# Mutations in a nanobody designed against a fibronectin type-III domain

Target, a fibronectin type-III domain-containing protein from Amniota: GYIDRPKGLAFTAVDVDSIKIAWESPQGQVTGYRVTYSTPEDGIQELFPAPDGEDDTAELHGLRPGSEYTVYIVALHNDLESLPLIGTQTTGIHEIMSPGGHDSCSFL

Starting nanobody, numbered sequentially along the chain: QVQLVESGGGLVQAGGSLRLSCAVSGRTSSIGSMGWFRQAPGKEREFVAGIRLDSGKTYVADSAKGRFTISRDNAKNSVYLQMDSLKPEDTALYYCAAFDDDSATGIFTASGADYWGQGTQVTVSS

A model of the two together, with the target as the first chain:
Amino acid sequence: GYIDRPKGLAFTAVDVDSIKIAWESPQGQVTGYRVTYSTPEDGIQELFPAPDGEDDTAELHGLRPGSEYTVYIVALHNDLESLPLIGTQTTGIHEIMSPGGHDSCSFL
Amino acid sequence: QVQLVESGGGLVQAGGSLRLSCAVSGRTSSIGSMGWFRQAPGKEREFVAGIRLDSGKTYVADSAKGRFTISRDNAKNSVYLQMDSLKPEDTALYYCAAFDDDSATGIFTASGADYWGQGTQVTVSS
């Protein structure tokens, strides 16, 4: 059996400790996705719960600020797995507050 | 080899609209996706909207969802960003980006862009 990988990837929101992603479903039946993400400091993590076959977005939480994450999206059809669609995105950093300032987030 | 020319920026009051254009010239047959990014003072360049040219699938950042629409005109090799309900926080230098296509995998990141325009300023007054 064979299943195509997802066709596109956008990072639709990037914060200091979270990233939202959107992708395009591949042709054919998809029963689910496996989304994993990694940085050298924390190793590989898997998104739980896994996205369903009807999903085309996800949000990654608990991320390290100012860190470059590699995100892998694999489409699933029962026991079959696609090759991954891979993207890289850096999380934001906390702004150091000065007198008279307010909280803001920066991206690297 | 590939040139991107943005137009349509300017000063507008909050609640107003602008339409940005990006004309693509040169060796355009290798371009698989195009997008818009923006950079406000003191911030990093961030994704705004993208379009895969083979499928027409679009992506819009959450901060712009429901307000901005990306579209294309293949006959003119142009991509547009319609910006409605503009807010002061939309003030930024807006960049058109193009992504070479190795069969339409389309990854919309600033680091992944192969070509950039010079940017067009959008300023939204309150």

All structures and outcomes were computed by a prediction model, and none was measured in an assay.

## G106->K + I107->L

Under G106->K + I107->L, predicted affinity moved sharply downward. In the starting design, the first template, CDR3 residue G106 made a backbone hydrogen bond with target L9, and I107 packed against target L9 and L85. The variant could not be placed reliably. Either a bulky lysine or leucine's different branching may have disturbed this fit.

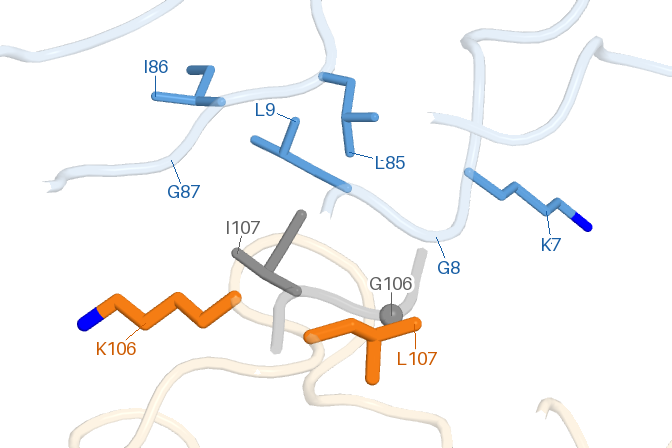
Close-up of G106->K + I107->L near target L9 and L85, with old side chains gray, new ones orange and target residues blue. Throughout, dashed lines are the polar contacts of just the one model drawn; the text counts only contacts that most of the models share.

## Y59->L + G106->S + F108->H

Y59->L + G106->S + F108->H was likely very detrimental to binding relative to the template. Y59 in CDR2 had covered target G8, A10, A22 and W23, while F108 in CDR3 had bonded to target L9 through its backbone and rested on A10. With both loops altered, no dependable complex emerged, and no single mutation could be blamed.

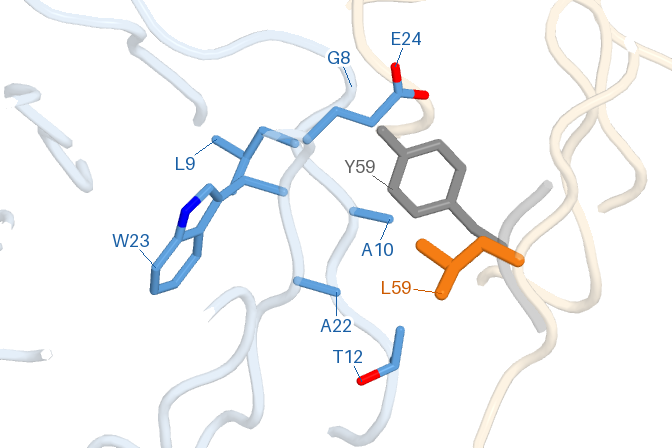
Y59->L with target G8, A10, A22 and W23.

## F108->Q

The predicted consequence of F108->Q was greatly weakened binding. The phenyl ring had lain against target A10, and with glutamine the binding mode became uncertain. Glutamine can make the same backbone bond, so this isolated change suggested that the site needed a more hydrophobic side chain.

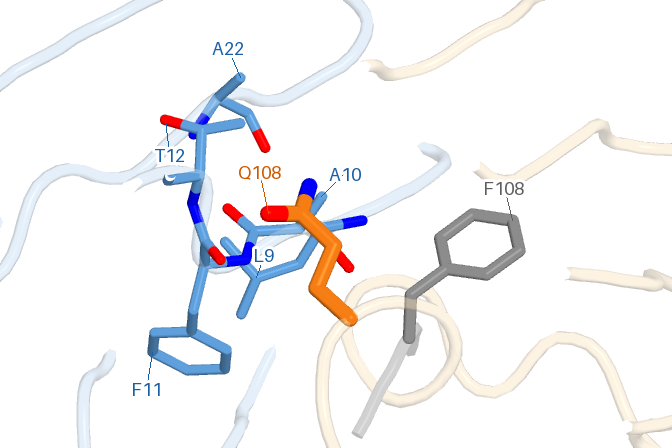
F108->Q laid onto the template's pose, near target L9 and A10.

## Y59->L + F108->Y

With Y59->L + F108->Y, modelled affinity fell. The binder shifted: L59 touched target T12 and A22, giving up G8, A10 and W23. Y108 stayed on target A10 but lost its backbone bond to L9, which now paired with binder residue 107, while G106 bonded to target I86. The CDR3 backbone pairing had apparently slipped.

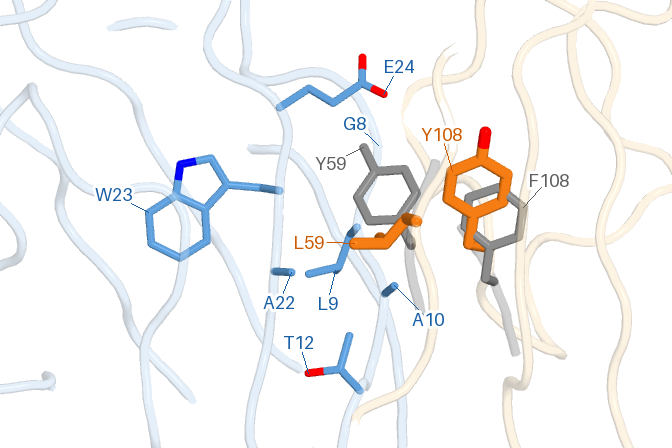
Y59->L + F108->Y with target L9, A10, T12 and A22.

## K57->N + F108->L

K57->N + F108->L was expected to be strongly unfavorable for binding. K57 in CDR2 had packed against target E24, and F108 against A10. The pair removed a positive charge beside an acid and an aromatic ring, but without a credible pose their effects could not be separated.

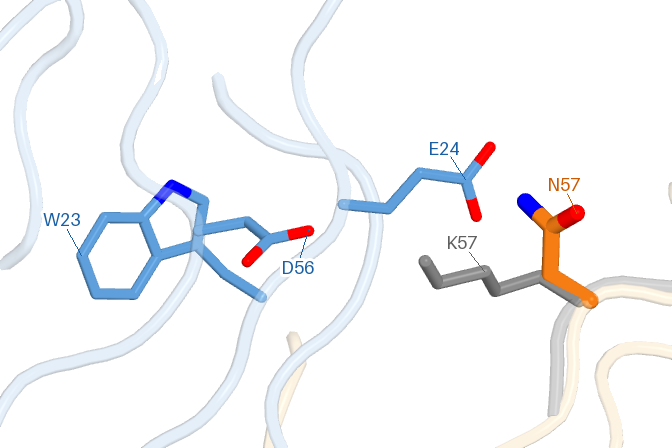
K57->N laid onto the template's pose, near target W23, E24 and D56.

## A104->D + G106->L + F108->Y

A104->D + G106->L + F108->Y resulted in weaker predicted binding. D104 grazed target K7, where alanine had made no lasting contact. L106 added a backbone bond to K7, and Y108 retained the contacts of phenylalanine. In CDR2, Y59 gained a bond to the target E24 backbone but left G8, and R52 left K7. The added bonds apparently did not offset the lost packing.

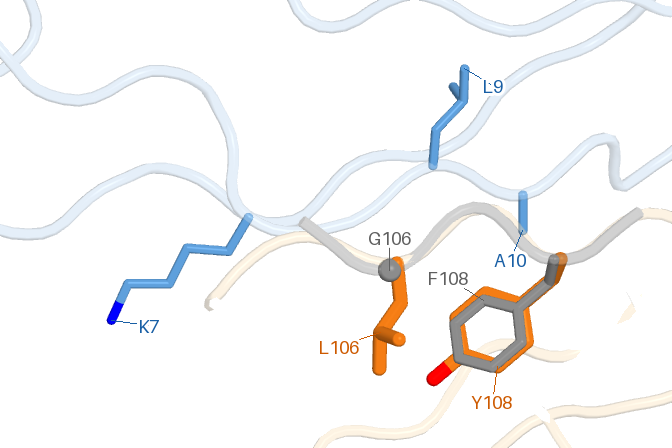
G106->L + F108->Y with target K7, L9 and A10.

## I107->V

Under I107->V, computed affinity moved upward. Valine kept the packing on target L9 but no longer reached L85, and binder T105 gained contact with target R5. Removing one methylene while retaining the β-branch may have let CDR3 settle more comfortably against the strand. This variant became the template.

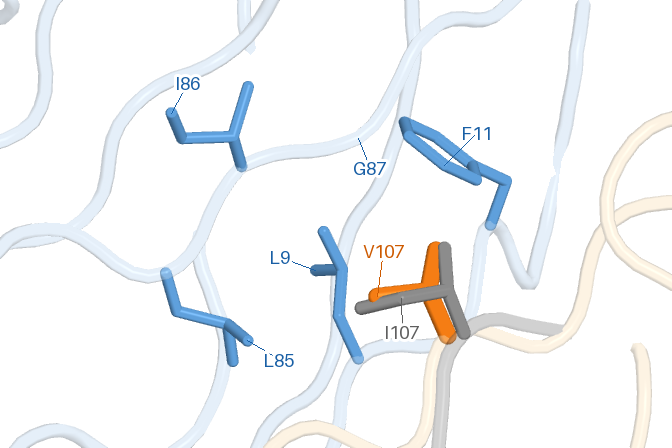
I107->V with target L9, F11 and L85.

## R52->A + G106->N + T109->D

R52->A + G106->N + T109->D was likely to impair binding severely. Alanine lost the arginine's packing on target K7 and salt bridge with E24, and N106 lost the backbone bond to L9. D109 in CDR3 stayed on target F11 and added hydrogen bonds to T88, which seemed poor compensation.

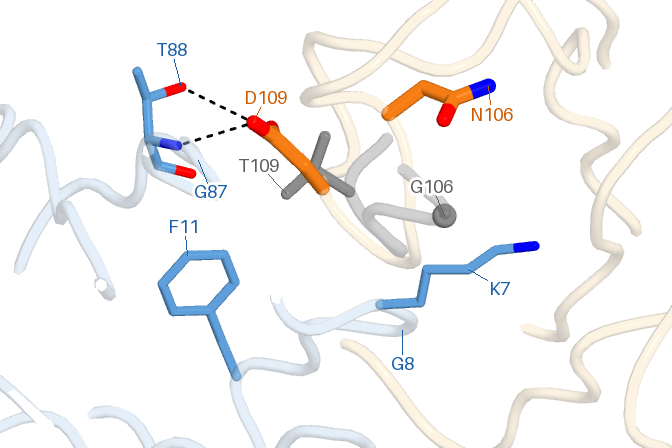
G106->N + T109->D with target K7, F11 and T88.

## A110->E

The predicted consequence of A110->E was essentially preserved binding. Neither residue at this CDR3 position touched the target consistently, which probably explained why the charge was tolerated. Binder Y59 left target G8, and T105 left R5 and L85, at no evident cost. The mutation was not retained.

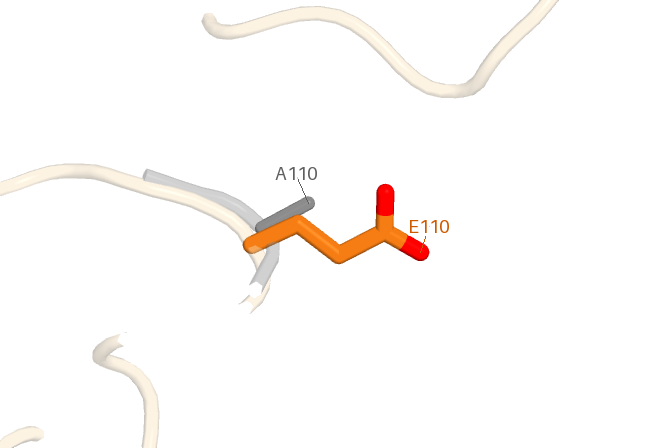
A110->E, with no target residue close enough to be drawn.

## A104->M + G106->Y

With A104->M + G106->Y, predicted affinity dropped steeply. M104 reached target R5, whereas alanine had only brushed K7, and Y106 kept the backbone bond to L9. Binder S55 lost its hydrogen bond to target E24. These modest changes did not explain so large a decline, although two bulky residues may have strained CDR3.

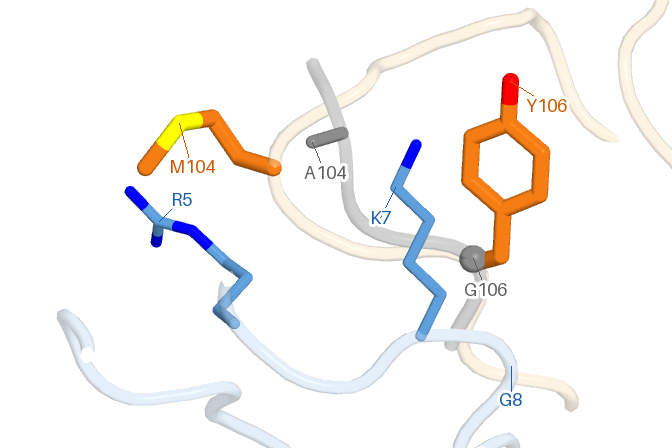
A104->M + G106->Y with target R5, K7 and G8.

## Y59->S + F108->L

Y59->S + F108->L was predicted to be highly detrimental relative to the template. No reliable pose was obtained. Serine was presumably too small to cover the target surface from G8 to W23 or to reach the E24 backbone as tyrosine had, though the accompanying loss of the F108 ring confounded this reading.

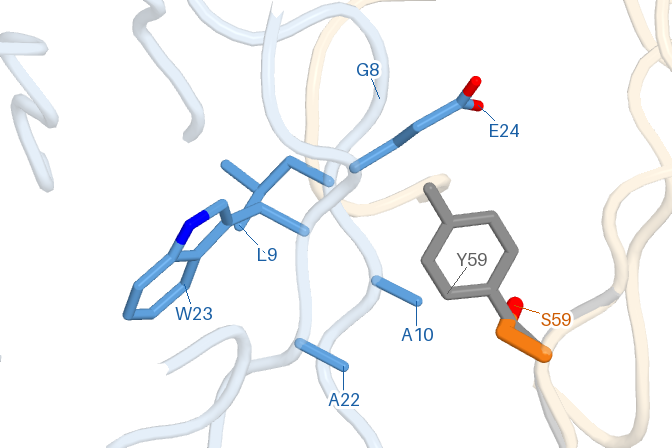
Y59->S laid onto the template's pose, near target G8, A10, A22 and W23.

## M34->V + A104->G + F108->L

M34->V + A104->G + F108->L led to stronger modelled binding. Neither V34 in CDR1 nor G104 contacted the target steadily. L108 kept the backbone bond to target L9 without packing on A10, and V107 gained G87. Binder R52 and T105 lost packing, and binder D54 approached the like-charged target E24.

The contacts did not account for the gain, and no mutation could be credited alone. Leucine was evidently acceptable at 108 here, so its earlier losses may have reflected the accompanying changes at 57 and 59. All three mutations entered the template.

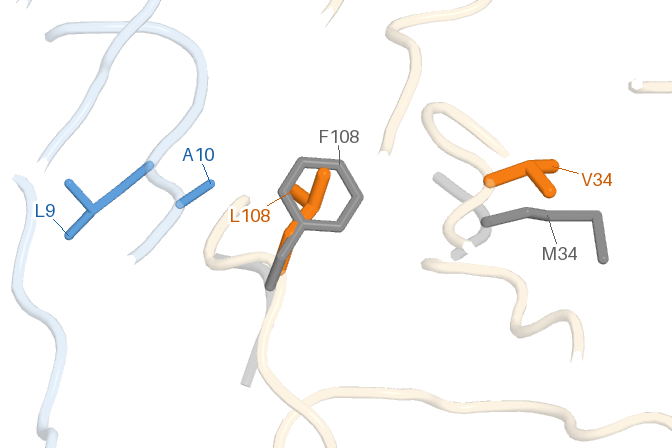
M34->V + F108->L with target L9 and A10.

## K57->W + V107->Y

Under K57->W + V107->Y, expected affinity moved far downward. Tryptophan packed on target E24 and D56 but lost the lysine's salt bridge to D56. Y107 touched target L9 and G87, as valine had. Crowding by the large rings, the lost charge pair, or both could have been responsible.

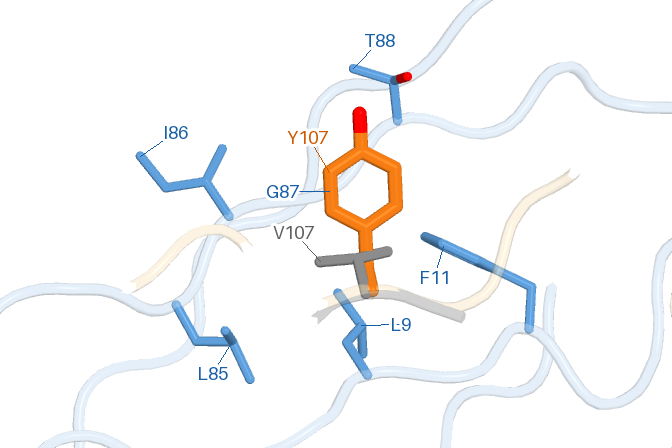
V107->Y with target L9, L85 and G87.

## R52->N + K57->H

R52->N + K57->H was likely beneficial for binding. R52 had by then made only marginal contact with target E24, whereas N52 hydrogen-bonded to it. H57 stayed against E24 without the salt bridge to target D56, and binder D54 no longer lay near E24. Y59 lost its bond to the E24 backbone but gained packing on target L9, and V107 exchanged G87 for L85.

Compact polar groups seemed to suit the target glutamate better than the long basic pair. Both mutations were carried into the template.

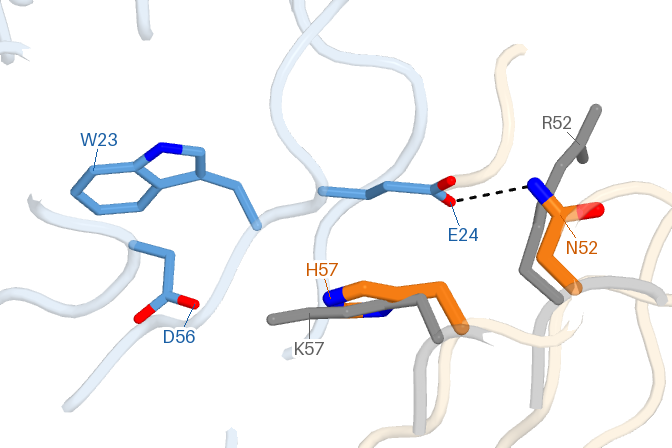
R52->N + K57->H with target W23, E24 and D56.

## Y59->R + G106->Y

The computed consequence of Y59->R + G106->Y was much weaker binding. Arginine kept target A10 and A22 and bonded to the W23 backbone, but lost the tyrosine's contacts with G8 and L9. Y106 packed on target K7, and its backbone bond moved from L9 to G8. Both changes plausibly loosened the hold on this strand.

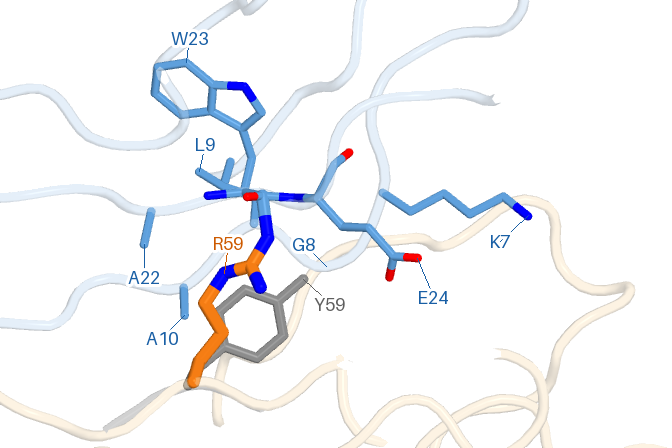
Y59->R with target G8, L9, A10, A22 and W23.

## S55->R + Y59->E + V107->R

With S55->R + Y59->E + V107->R, predicted affinity fell substantially. S55 in CDR2 had hydrogen-bonded to target E24, and Y59 and V107 had both packed on L9. The variant had no trustworthy placement, perhaps because charged groups were poorly suited to the largely nonpolar surfaces beneath 59 and 107.

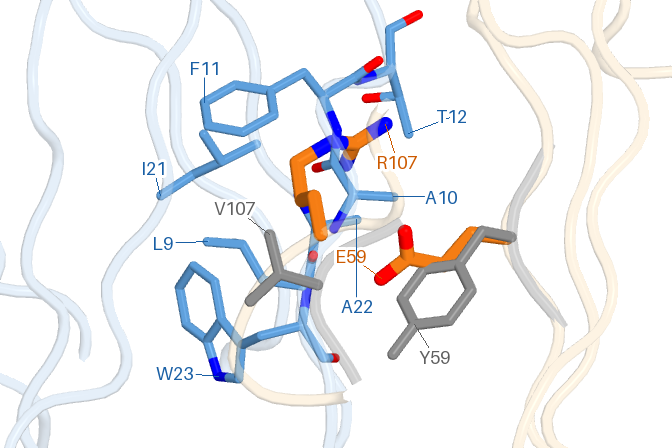
Y59->E + V107->R laid onto the template's pose, near target L9, A10 and A22.

## H57->K + V107->I + L108->I

H57->K + V107->I + L108->I was expected to harm binding markedly. K57 restored the salt bridge to target D56, and I108 kept the backbone bond to L9. However, I107 touched only target L85, and Y59 lost its packing on L9 and its bond to the G8 backbone. Poorer coverage of L9 may have outweighed the recovered charge pair.

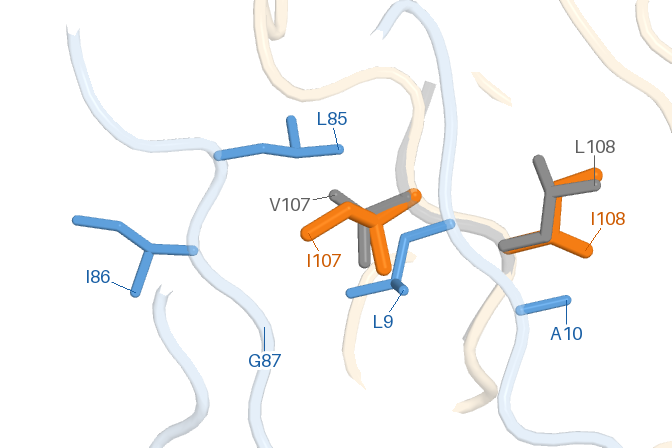
V107->I + L108->I with target L9, A10 and L85.

## Final design and the target's preferences

The best design carried M34->V + R52->N + K57->H + A104->G + I107->V + F108->L. Its interface was modelled with confidence, and its predicted binding was far better than that of the start.

Final sequence: QVQLVESGGGLVQAGGSLRLSCAVSGRTSSIGSVGWFRQAPGKEREFVAGINLDSGHTYVADSAKGRFTISRDNAKNSVYLQMDSLKPEDTALYYCAAFDDDSGTGVLTASGADYWGQGTQVTVSS

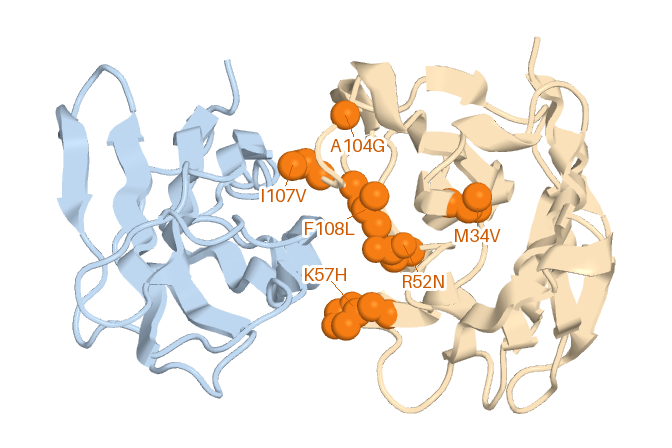
The final complex, with the target pale blue, the binder pale orange and side chains that differ from the start as orange spheres.

The predictions favored a CDR3 paired closely with the target strand, with the backbones of G106 and L108 bonded to target L9. Valine was preferred at 107, against target L9 and L85, while T105 and T109 flanked it on L85 and F11. Position 108 accepted hydrophobic phenylalanine or leucine, depending on context, whereas glutamine was strongly disfavored.

In CDR2, the predictions favored tyrosine at 59, spread over target G8, L9, A10, A22 and W23, and compact polar residues around target E24: N52, S55 and H57. Framework residues, never varied, completed the interface, with F47 on target A10 and D62 forming a backbone bond with T12 and a salt bridge with K20.

The models argued against replacing Y59 or G106, although neither was ever mutated alone, and against large or charged residues at 107. Added contacts with target R5, T88 or D56 did not rescue predicted binding in variants that also disturbed these core positions.